Designing an antibody Fv against translation initiation factor 2 subunit beta

Target, translation initiation factor 2 subunit beta from Staphylothermus marinus: MTRRIRDYKFEELLERAYSKLPARTVSKETFEVPRAEVMFVGGKTLILNFKQITDVINRDPKILQRYFVKELGVPAYMNESGQLILQGRFSSHVINRLIDLFVKKYVICPTCGSRFTKLIKKGKVFILKCEACGAETTLEAF

Starting Fv, with heavy (HC) and light (LC) chains each numbered sequentially: VH: QITLKESGPTLVKPTQTLTLTCTVSGFSLTDYGVHWIRQPPGKALEWLGVIFPAGPTKYNAAFMSRLTITKDNSKNQVVLTMNNMDPVDTATYYCARDLGSTFPLGYWGQGTLVTVSS VL: DIQMTQSPSSLSASVGDRVTITCKASQDVKFAVAWYQQKPGKAPKLLIYDASKRQTGVPDRFSGSGYGTDFTFTISSLQPEDIATYFCQQGLRGPWTFGQGTKLEIK

Computed backbone of the complex, before any changes:
């Protein structure tokens, strides 16, 4: 099995999911997520500003780390500098699209668009609770 | 160019129902929330309610029993309906588009004065 | 509901003065505060959002700061065209309430 075949299908799925994002540019004046700063070391990908990204989206870094592990199928570790290390080579394009999908699905309230949400694990699901409008959305846990 | 314009009656008798239409241009109602705000003459702004892009509404509890906000995305129209009008409801009524996230009201209609008197 | 209390209710200042208006929220609203300018007979105009960010086209003399419950709006050097009423609004939790307004006059 070659990663090239899987990588092509995965990128195609990401493109389709990304093209279905609402026009996030229309709300960029109030909430912008930093772009991942990616560096390659050997067969690994480093996300240098990982802590900054999780701080802006107001999520425990371990939650986004778990999301990357699930979606990319590789181990991941955080170092003491707040950088994420992925055991595989992934372009900044792939990394940023995963971040955008995570934010849309697990951070932004689908009812009102507020970024002020909490993600609460209840058994086998997540509950996304919006502080602004009070809506609760059941999401697939990872 | 983003615009909002309020239209409807400017004089309403007590107990009647007010219907105001906000016609929008330059953005899609599927992307942004539209709020209704009123201002009695010489007084503060009073937030009435919102209709979110997905369709749900939220109302100020003081008006919730007599206030309805609806929209038609294809017609670019948001409609405020307020039952049982009283002279204290005399105010300039505005519609406004938010910027999302923390809901700052970035774009406002010019407003329409509604007078409630017999 | 979250109450927004502005101070002062009115104030008078000279051209070139530094003007400061405050807004206190009854509960923690983080940075979710907007400031509006309203001139007589006109709709409000958004100046500041997220406590400190200027809306496009707003002059640099307008600024805001604060986090939590205490917020400040400043005009660094008052100009004649700044005669208006100024409102704060919280945007954290609906209903999205306004302050009562501050009327600014120029001596």
């Amino acid at each position: 099995m070659t990663r090239r075949i899987r990588d092509y299908k995965f990128e195609e799925l990401l493109e389709r999911a990304y093209s279905k994002l609402p026009a996030r540019t229309v709300s960029k004046e109030t909430f912008e997520v930093p772009r991942a700063e990616v560096m390659f070391v050997g067969g690994k990908t480093l996300i240098l500003n990982f802590k900054q990204i999780t701080d802006v989206i107001n999520r425990d870094p371990k939650i986004l780390q778990r999301y990357f592990v699930k979606e990319l199928g590789v181990p991941a570790y955080m170092n003491e500098s707040g950088q994420l290390i992925l055991q595989g080579r992934f372009s900044s394009h792939v990394i940023n699209r995963l971040i955008d999908l995570f934010v849309k699905k697990y951070v932004i309230c689908p009812t009102c668009g507020s970024r002020f949400t909490k993600l609460i694990k209840k058994g086998k699901v997540f509950i996304l609770k919006c502080e602004a409008c009070g809506a609760e959305t059941t999401l697939e846990a990872f | 160019q983003i615009t909002l314009k309020e239209s409807g009656p400017t004089l309403v008798k007590p107990t009647q129902t007010l219907t105001l239409t906000c016609t929008v241009s330059g953005f899609s109602l599927t992307d942004y929330g539209v709020h209704w705000i009123r201002q009695p003459p010489g007084k503060a702004l009073e937030w009435l309610g919102v209709i979110f892009p997905a369709g749900p509404t939220k109302y100020n509890a003081a008006f919730m029993s007599r206030l309805t906000i609806t929209k038609d995305n294809s017609k670019n129209q948001v409609v405020l309906t307020m039952n049982n009008m009283d002279p204290v409801d005399t105010a300039t009524y505005y519609c406004a588009r938010d910027l999302g996230s923390t809901f700052p009201l970035g774009y406002w209609g010019q407003g329409t004065l509604v007078t409630v008197s017999s | 509901d979250i109450q927004m209390t502005q101070s002062p209710s009115s104030l008078s200042a000279s051209v070139g003065d530094r003007v400061t208006i405050t807004c206190k929220a009854s509960q923690d609203v983080k940075f979710a505060v907007a400031w509006y300018q309203q001139k007589p007979g006109k709709a409000p105009k958004l100046l500041i959002y997220d406590a400190s960010k200027r809306q496009t086209g707003v002059p640099d003399r307008f600024s805001g700061s604060g986090y939590g419950t205490d917020f400040t709006f400043t005009i660094s050097s008052l100009q004649p065209e700044d005669i208006a009423t100024y409102f704060c609004q919280q945007g954290l939790r609906g209903p999205w309430t306004f302050g009562q307004g501050t009327k600014l006059e120029i001596k």

Every effect reported here rests on a model's rating of a predicted interface, so structures and outcomes alike are computed rather than measured.

1. What do HC F103Y, HC P104R and LC K53H do together? HC F103 rests on target C112 and S114, HC P104 meets target T30, and LC K53 grazes target E29 and T30. Prediction: Binding is essentially unchanged, and the starting design remains the parent sequence. In a shifted pose, HC R104 hydrogen-bonds to target T30 but approaches the positive R115, while HC Y103 finds no steady partner. These effects may cancel.

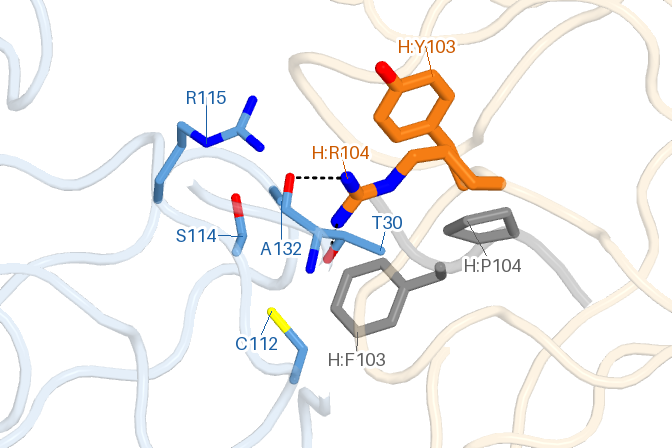
HC P104R and F103Y near target T30, C112, S114 and R115, with old side chains gray, new ones orange and target residues blue. Here and below, any dashes link polar atoms that lie close in one sampled model; the text goes by what most predictions agree on, which may be fewer bonds.

2. How does a mutant with HC P53L, HC S101Y and LC Q55F fare? HC P53 brushes target T111, HC S101 skims target T30, F31 and G113 through F116, and LC Q55 has no steady contact. Prediction: It is predicted to bind better and becomes the parent sequence. HC Y101 lies against target T30, F31, I108 and R115 and forms a backbone hydrogen bond with G113. HC L53 meets target C112, while LC F55 stays unengaged. Added nonpolar packing probably helps, though no substitution is isolated.

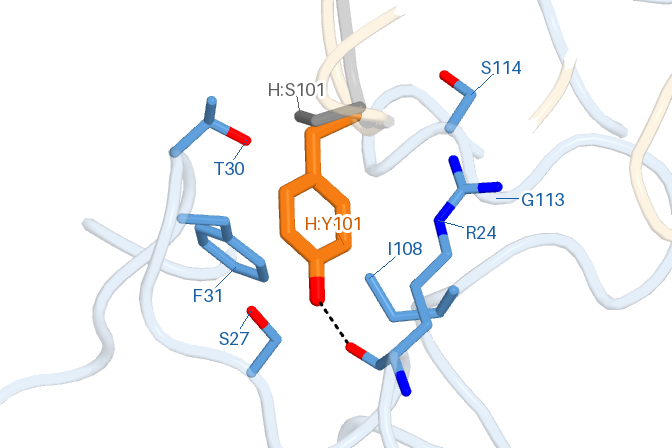
HC S101Y near target T30, F31, I108 and G113.

3. What follows from HC L53K, HC F103N and LC K30R? HC L53 touches target C112, HC F103 covers target C112, S114 and A132, and LC K30 meets target F116. Prediction: Binding holds level, and the parent sequence stays. Both new HC side chains make only faint contact, but HC T102 reaches target C112 and S114 and LC R30 adds target N58, perhaps compensating.

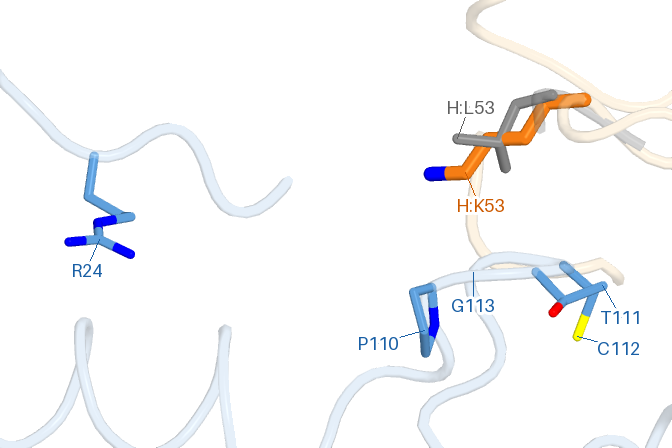
HC L53K near target P110, T111 and C112.

4. What does LC F31W do where phenylalanine lies against target R115 and F116? Prediction: No clear change is expected, and it is not kept. Tryptophan retains target F116 but loses R115, so the larger ring seems to offer no advantage.

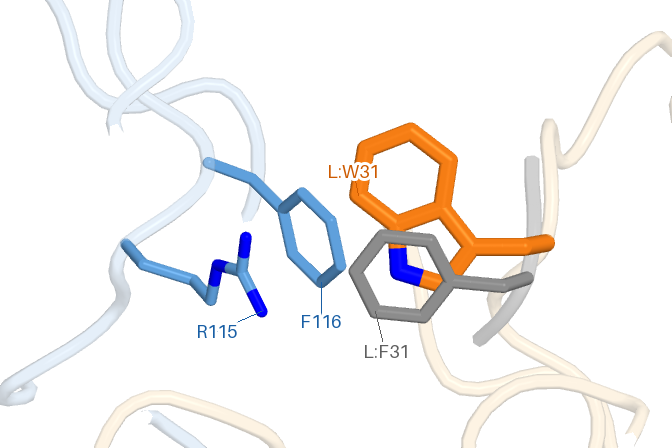
LC F31W beside target R115 and F116.

5. What about LC F31M, replacing the same ring against target R115 and F116? Prediction: Modelled binding is similar, and the parent sequence stands. Methionine also retains target F116, suggesting that a nonaromatic hydrophobic side chain can serve here.

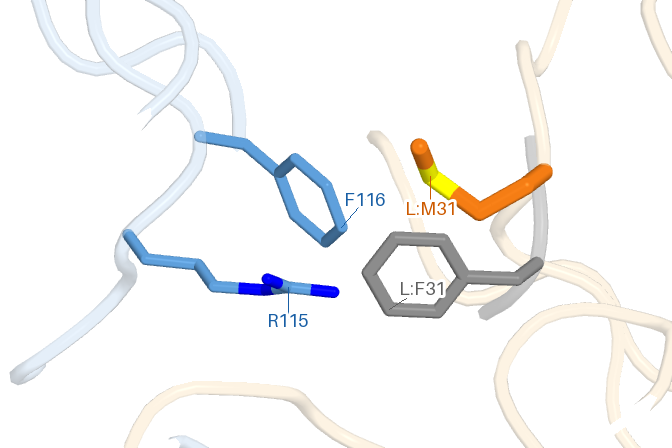
LC F31M beside target R115 and F116.

6. How do HC L53E, HC K58L and LC R93E affect binding? HC L53 touches target C112, HC K58 grazes target A132 and C133, and LC R93 forms a salt bridge with target E131. Prediction: The predicted loss is large, and the mutant is dropped. It cannot be placed reliably on the target. Charge reversal opposite target E131 is a plausible cause, but the HC substitutions may contribute.

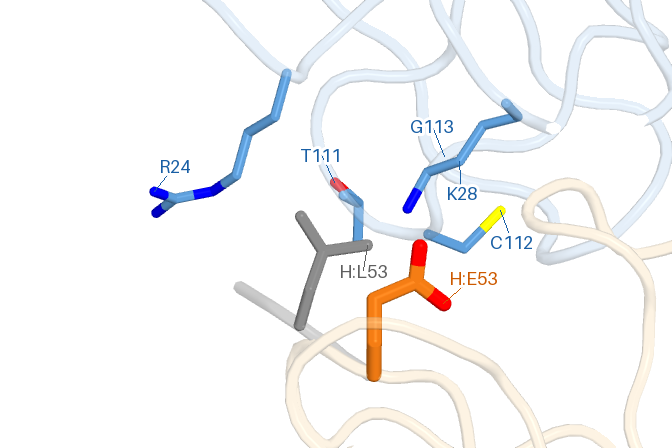
HC L53E with target T111, C112 and G113.

7. What happens with HC P56N, HC F103N and LC K30R? HC P56 meets target T111, HC F103 covers target C112, S114 and A132, and LC K30 touches target F116. Prediction: Binding is computed to be comparable, and nothing carries forward. HC N56 keeps target T111, HC N103 largely disengages, and LC R30 moves to target N58. A new hydrogen bond from the HC G100 backbone to target T30 may offset lost packing.

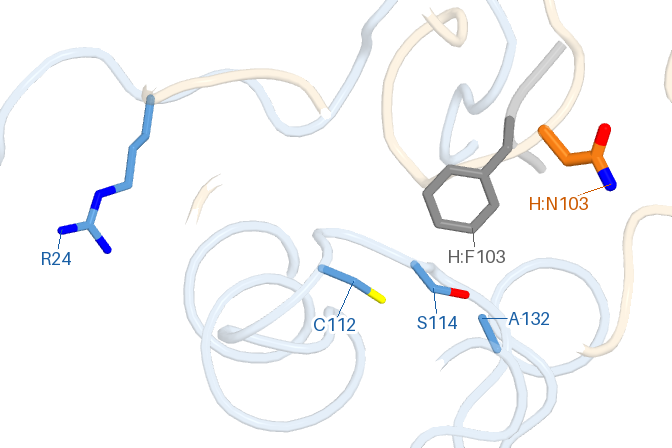
HC F103N near target C112, S114 and A132.

8. What is the effect of HC G100D, LC Y49L and LC L92F? HC G100 brushes target T30, LC Y49 rests on it, and LC L92 meets target F116. Prediction: Together they are predicted to destabilize the complex severely and are discarded. No dependable binding geometry emerges, so contacts cannot explain the loss. Replacing glycine may strain the HC loop, or the LC substitutions may spoil the fit.

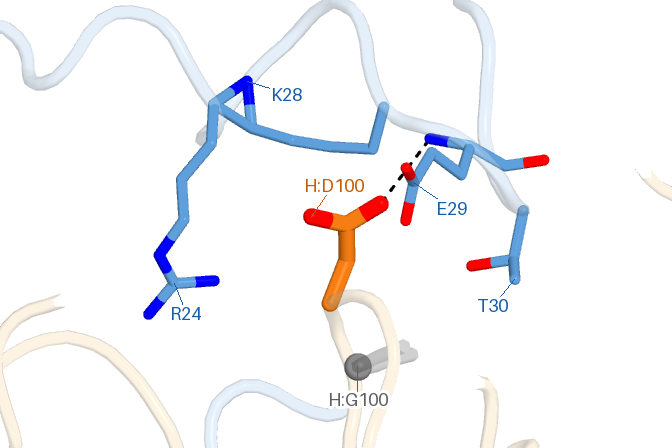
HC G100D with target K28, E29 and T30.

9. How do HC L53M, L99Q and F103N fare? HC L53 touches target C112, HC L99 meets target T30, and HC F103 covers target C112, S114 and A132. Prediction: They are predicted to strengthen binding, and all enter the parent sequence. HC Q99 keeps target T30 and hydrogen-bonds to E29, HC N103 hydrogen-bonds to the target C112 backbone, and HC M53 moves onto target P110 and T111. The amides plausibly suit these polar groups better than hydrocarbon side chains do.

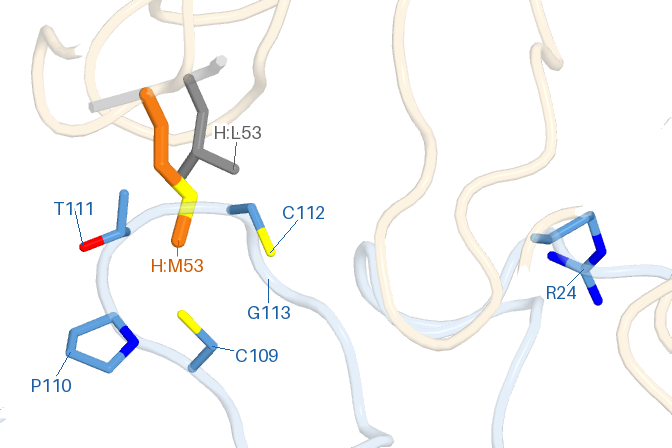
HC L53M near target P110, T111 and C112.

10. What does the reversal HC M53L do, with methionine resting on target P110 and T111? Prediction: A predicted gain makes this the parent sequence. Leucine contacts target T111 and C112, where its branched shape may fit better than methionine. This suggests that the previous gain comes from HC L99Q, HC F103N or both.

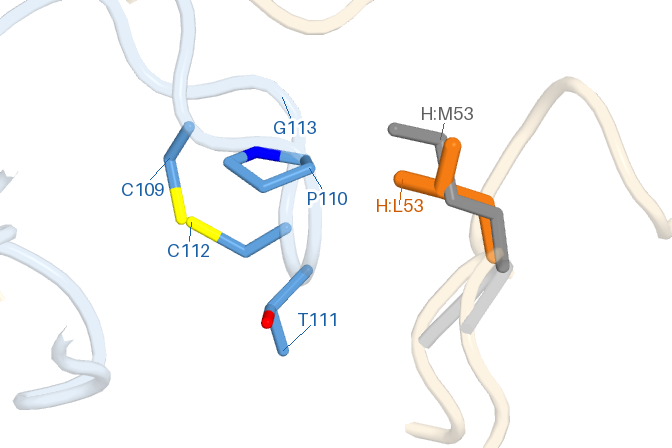
HC M53L near target P110, T111 and C112.

11. What happens with HC F52I, where the ring spans target T111, C112 and C133? Prediction: The mutant is predicted to bind far worse, so phenylalanine stays. Its position on the target is uncertain. Isoleucine probably cannot cover this cysteine-rich patch as a broad, flat ring does.

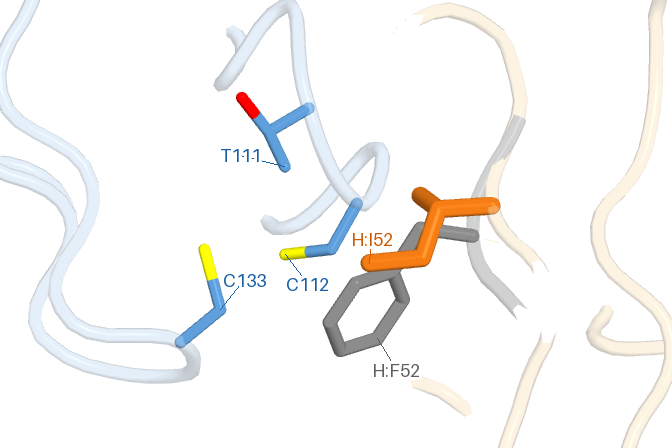
HC F52I with target T111, C112 and C133.

12. What do HC T102Y, HC N103H and LC T56Y do? HC T102 touches target F116, HC N103 bonds to the target C112 backbone and touches S114, and LC T56 grazes target E29. Prediction: They are predicted to impair binding greatly and are dropped. HC Y102 meets target R115, HC H103 packs without the hydrogen bond, and LC Y56 engages target V26 and E29. The pose shifts, pulling LC F31 and A32 off target F116, possibly because of the added bulk.

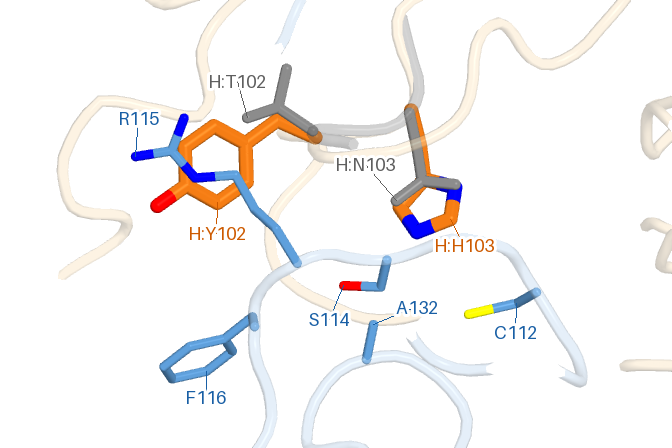
HC N103H and T102Y near target C112, R115 and F116, with the old binder overlaid on the new pose.

13. How does LC F31W fare in the current parent sequence, where phenylalanine still touches target R115 and F116? Prediction: This time it is predicted to weaken binding and is not kept. Tryptophan retains both partners, while HC contacts appear at target A23 and R24. The contacts do not explain the loss, but comparison with mutant 4 suggests that the surrounding sequence matters.

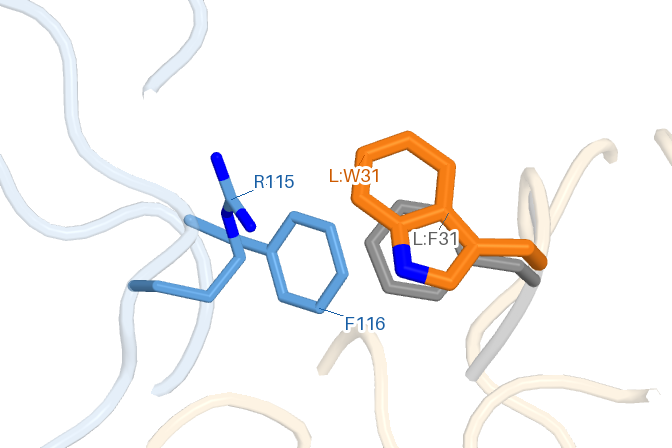
LC F31W beside target R115 and F116.

14. What follows from HC L53K, HC Y101I and LC K30R? HC L53 touches target T111 and C112, HC Y101 lies against target F31, I108 and R115, and LC K30 meets target F116. Prediction: Binding is expected to stay about level, leaving the parent sequence unchanged. In a shifted pose, HC I101 loses target I108 but keeps backbone hydrogen bonds with G113 and R115, and HC K53 retains target T111. A salt bridge from LC R30 to target E131 may compensate for reduced packing.

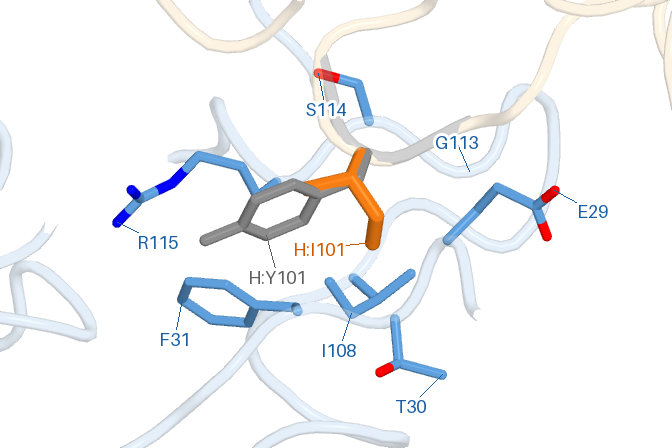
HC Y101I near target F31, I108 and R115, with the old binder overlaid on the new pose.

15. What about HC A54S, HC Q99L and LC K30R? HC A54 shares a backbone hydrogen bond with target T111, HC Q99 bonds to target E29 and touches T30, and LC K30 meets target F116. Prediction: A predicted loss rules the mutant out. Each position keeps its partners, but HC L99 cannot hydrogen-bond to target E29. The pose shifts, and HC Y101 loses its backbone bonds with target G113 and R115. The missing bonds may be responsible, though no substitution is isolated.

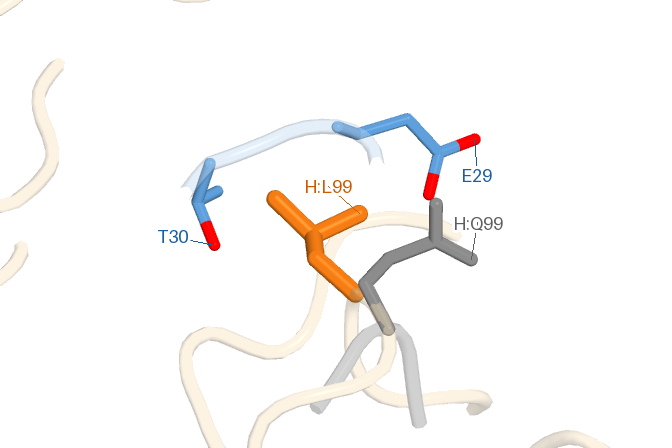
HC Q99L beside target E29 and T30.

16. What does LC G94V do where glycine shares a backbone hydrogen bond with target A132? Prediction: It is predicted to bind worse, so glycine stays. The bond survives, but the pose shifts, HC Y101 leaves target F31, and LC D50 nears the similarly negative target E32. Accommodating valine may displace the wider interface.

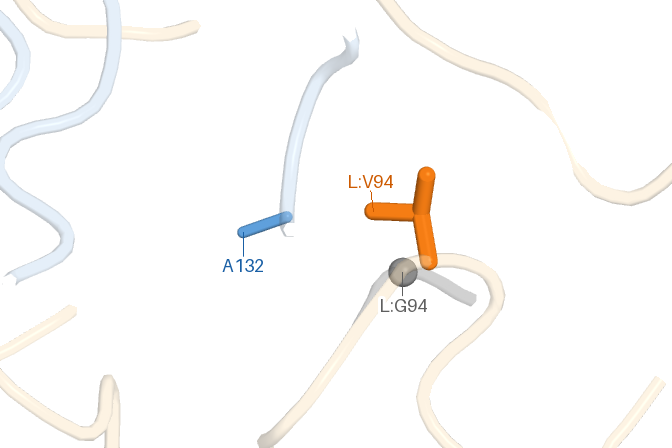
LC G94V beside target A132.

17. How do HC A54S, G100S and Y101I combine? HC A54 bonds to target T111, HC G100 skims target T30 and G113, and HC Y101 covers target F31, I108 and R115. Prediction: They are predicted to weaken binding sharply and are discarded. HC S100 hydrogen-bonds to target G113 and S114 in a shifted pose, but HC I101 and N103 lose their bonds to the target backbone. Since mutant 14 tolerates HC Y101I, the serines are likelier causes, perhaps by reshaping their loops.

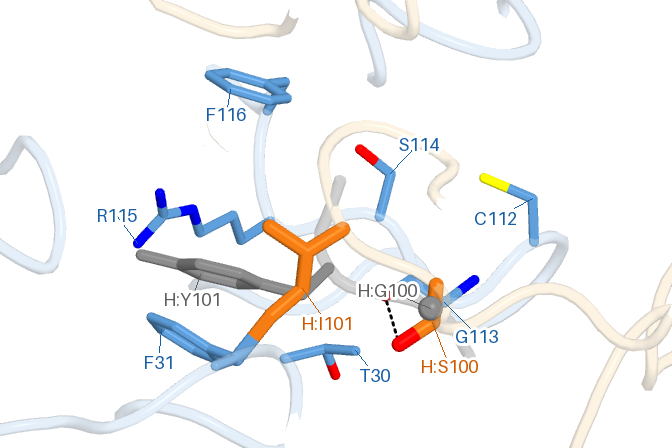
HC Y101I and G100S near target F31, G113, S114 and R115.

18. What is the effect of HC D98I, where aspartate only brushes target C112? Prediction: The computed loss is large, and aspartate stays. No reliable arrangement of the complex is found. So faint a contact cannot explain this, and the aspartate may instead support the shape of its loop.

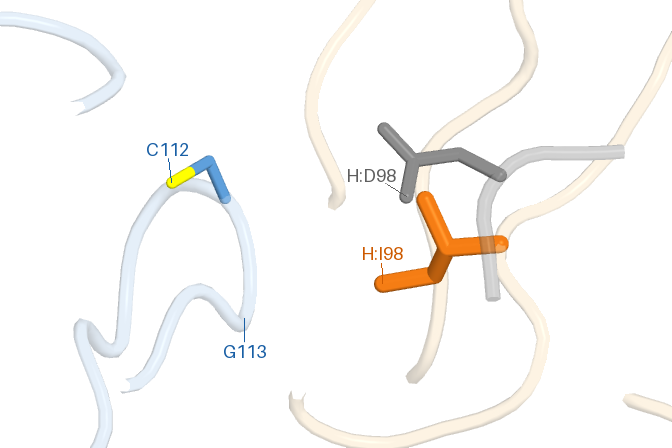
HC D98I with target C112 and G113.

19. What happens with HC L53K, HC A54S and LC F55A? HC L53 touches target T111 and C112, HC A54 bonds to target T111, and LC F55 now rests on target E29 and T30. Prediction: Modelled binding is much the same, and the parent sequence stands. The pose shifts, HC K53 meets target P110 and T111, HC S54 loosens, and LC A55 disengages. New LC contacts with target K28 and F31 may make up the difference.

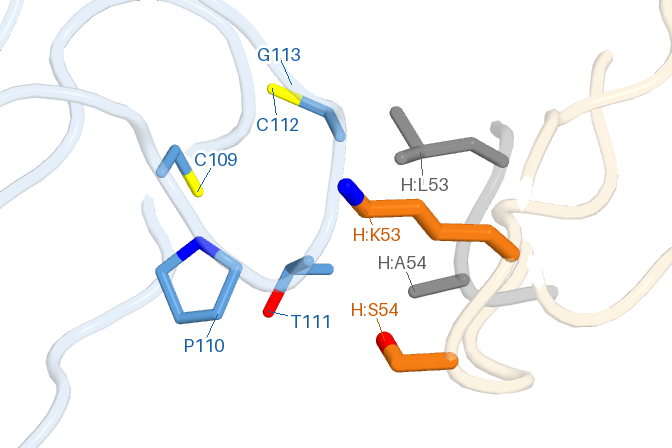
HC L53K and A54S near target P110, T111 and C112.

The best design is mutant 10, which carries HC P53L, L99Q, S101Y and F103N with LC Q55F. It is predicted to bind far better than the start, with moderate confidence in the modelled interface.

Final sequence: VH: QITLKESGPTLVKPTQTLTLTCTVSGFSLTDYGVHWIRQPPGKALEWLGVIFLAGPTKYNAAFMSRLTITKDNSKNQVVLTMNNMDPVDTATYYCARDQGYTNPLGYWGQGTLVTVSS VL: DIQMTQSPSSLSASVGDRVTITCKASQDVKFAVAWYQQKPGKAPKLLIYDASKRFTGVPDRFSGSGYGTDFTFTISSLQPEDIATYFCQQGLRGPWTFGQGTKLEIK

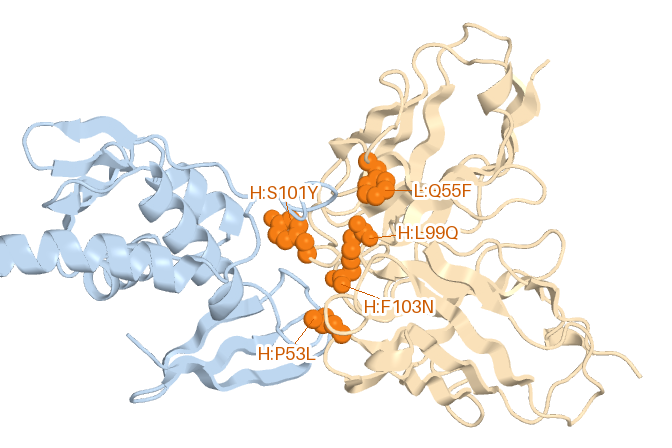
The final complex, with the target pale blue, the binder pale orange and side chains that differ from the start as orange spheres.

The predictions favor a binder that covers target T111, C112 and C133 with an aromatic ring at HC 52. Beside it, leucine outperforms methionine at HC 53, although lysine is tolerated in combinations. A sizeable hydrophobic side chain at HC 101 suits target F31 and R115, with its backbone bonded to G113 and R115. Amides at HC 99 and 103, favored as a pair, offer hydrogen bonds to target E29 and the C112 backbone. LC F31 and L92 supply nonpolar packing around target F116, and positive LC R93 complements target E131.

The predictions also favor keeping HC D98, LC G94 and, less certainly, HC G100, which may shape the binding loops. Added bulk at HC 102 and a negative charge facing target E131 are best avoided, though both warnings come from mutants with several substitutions.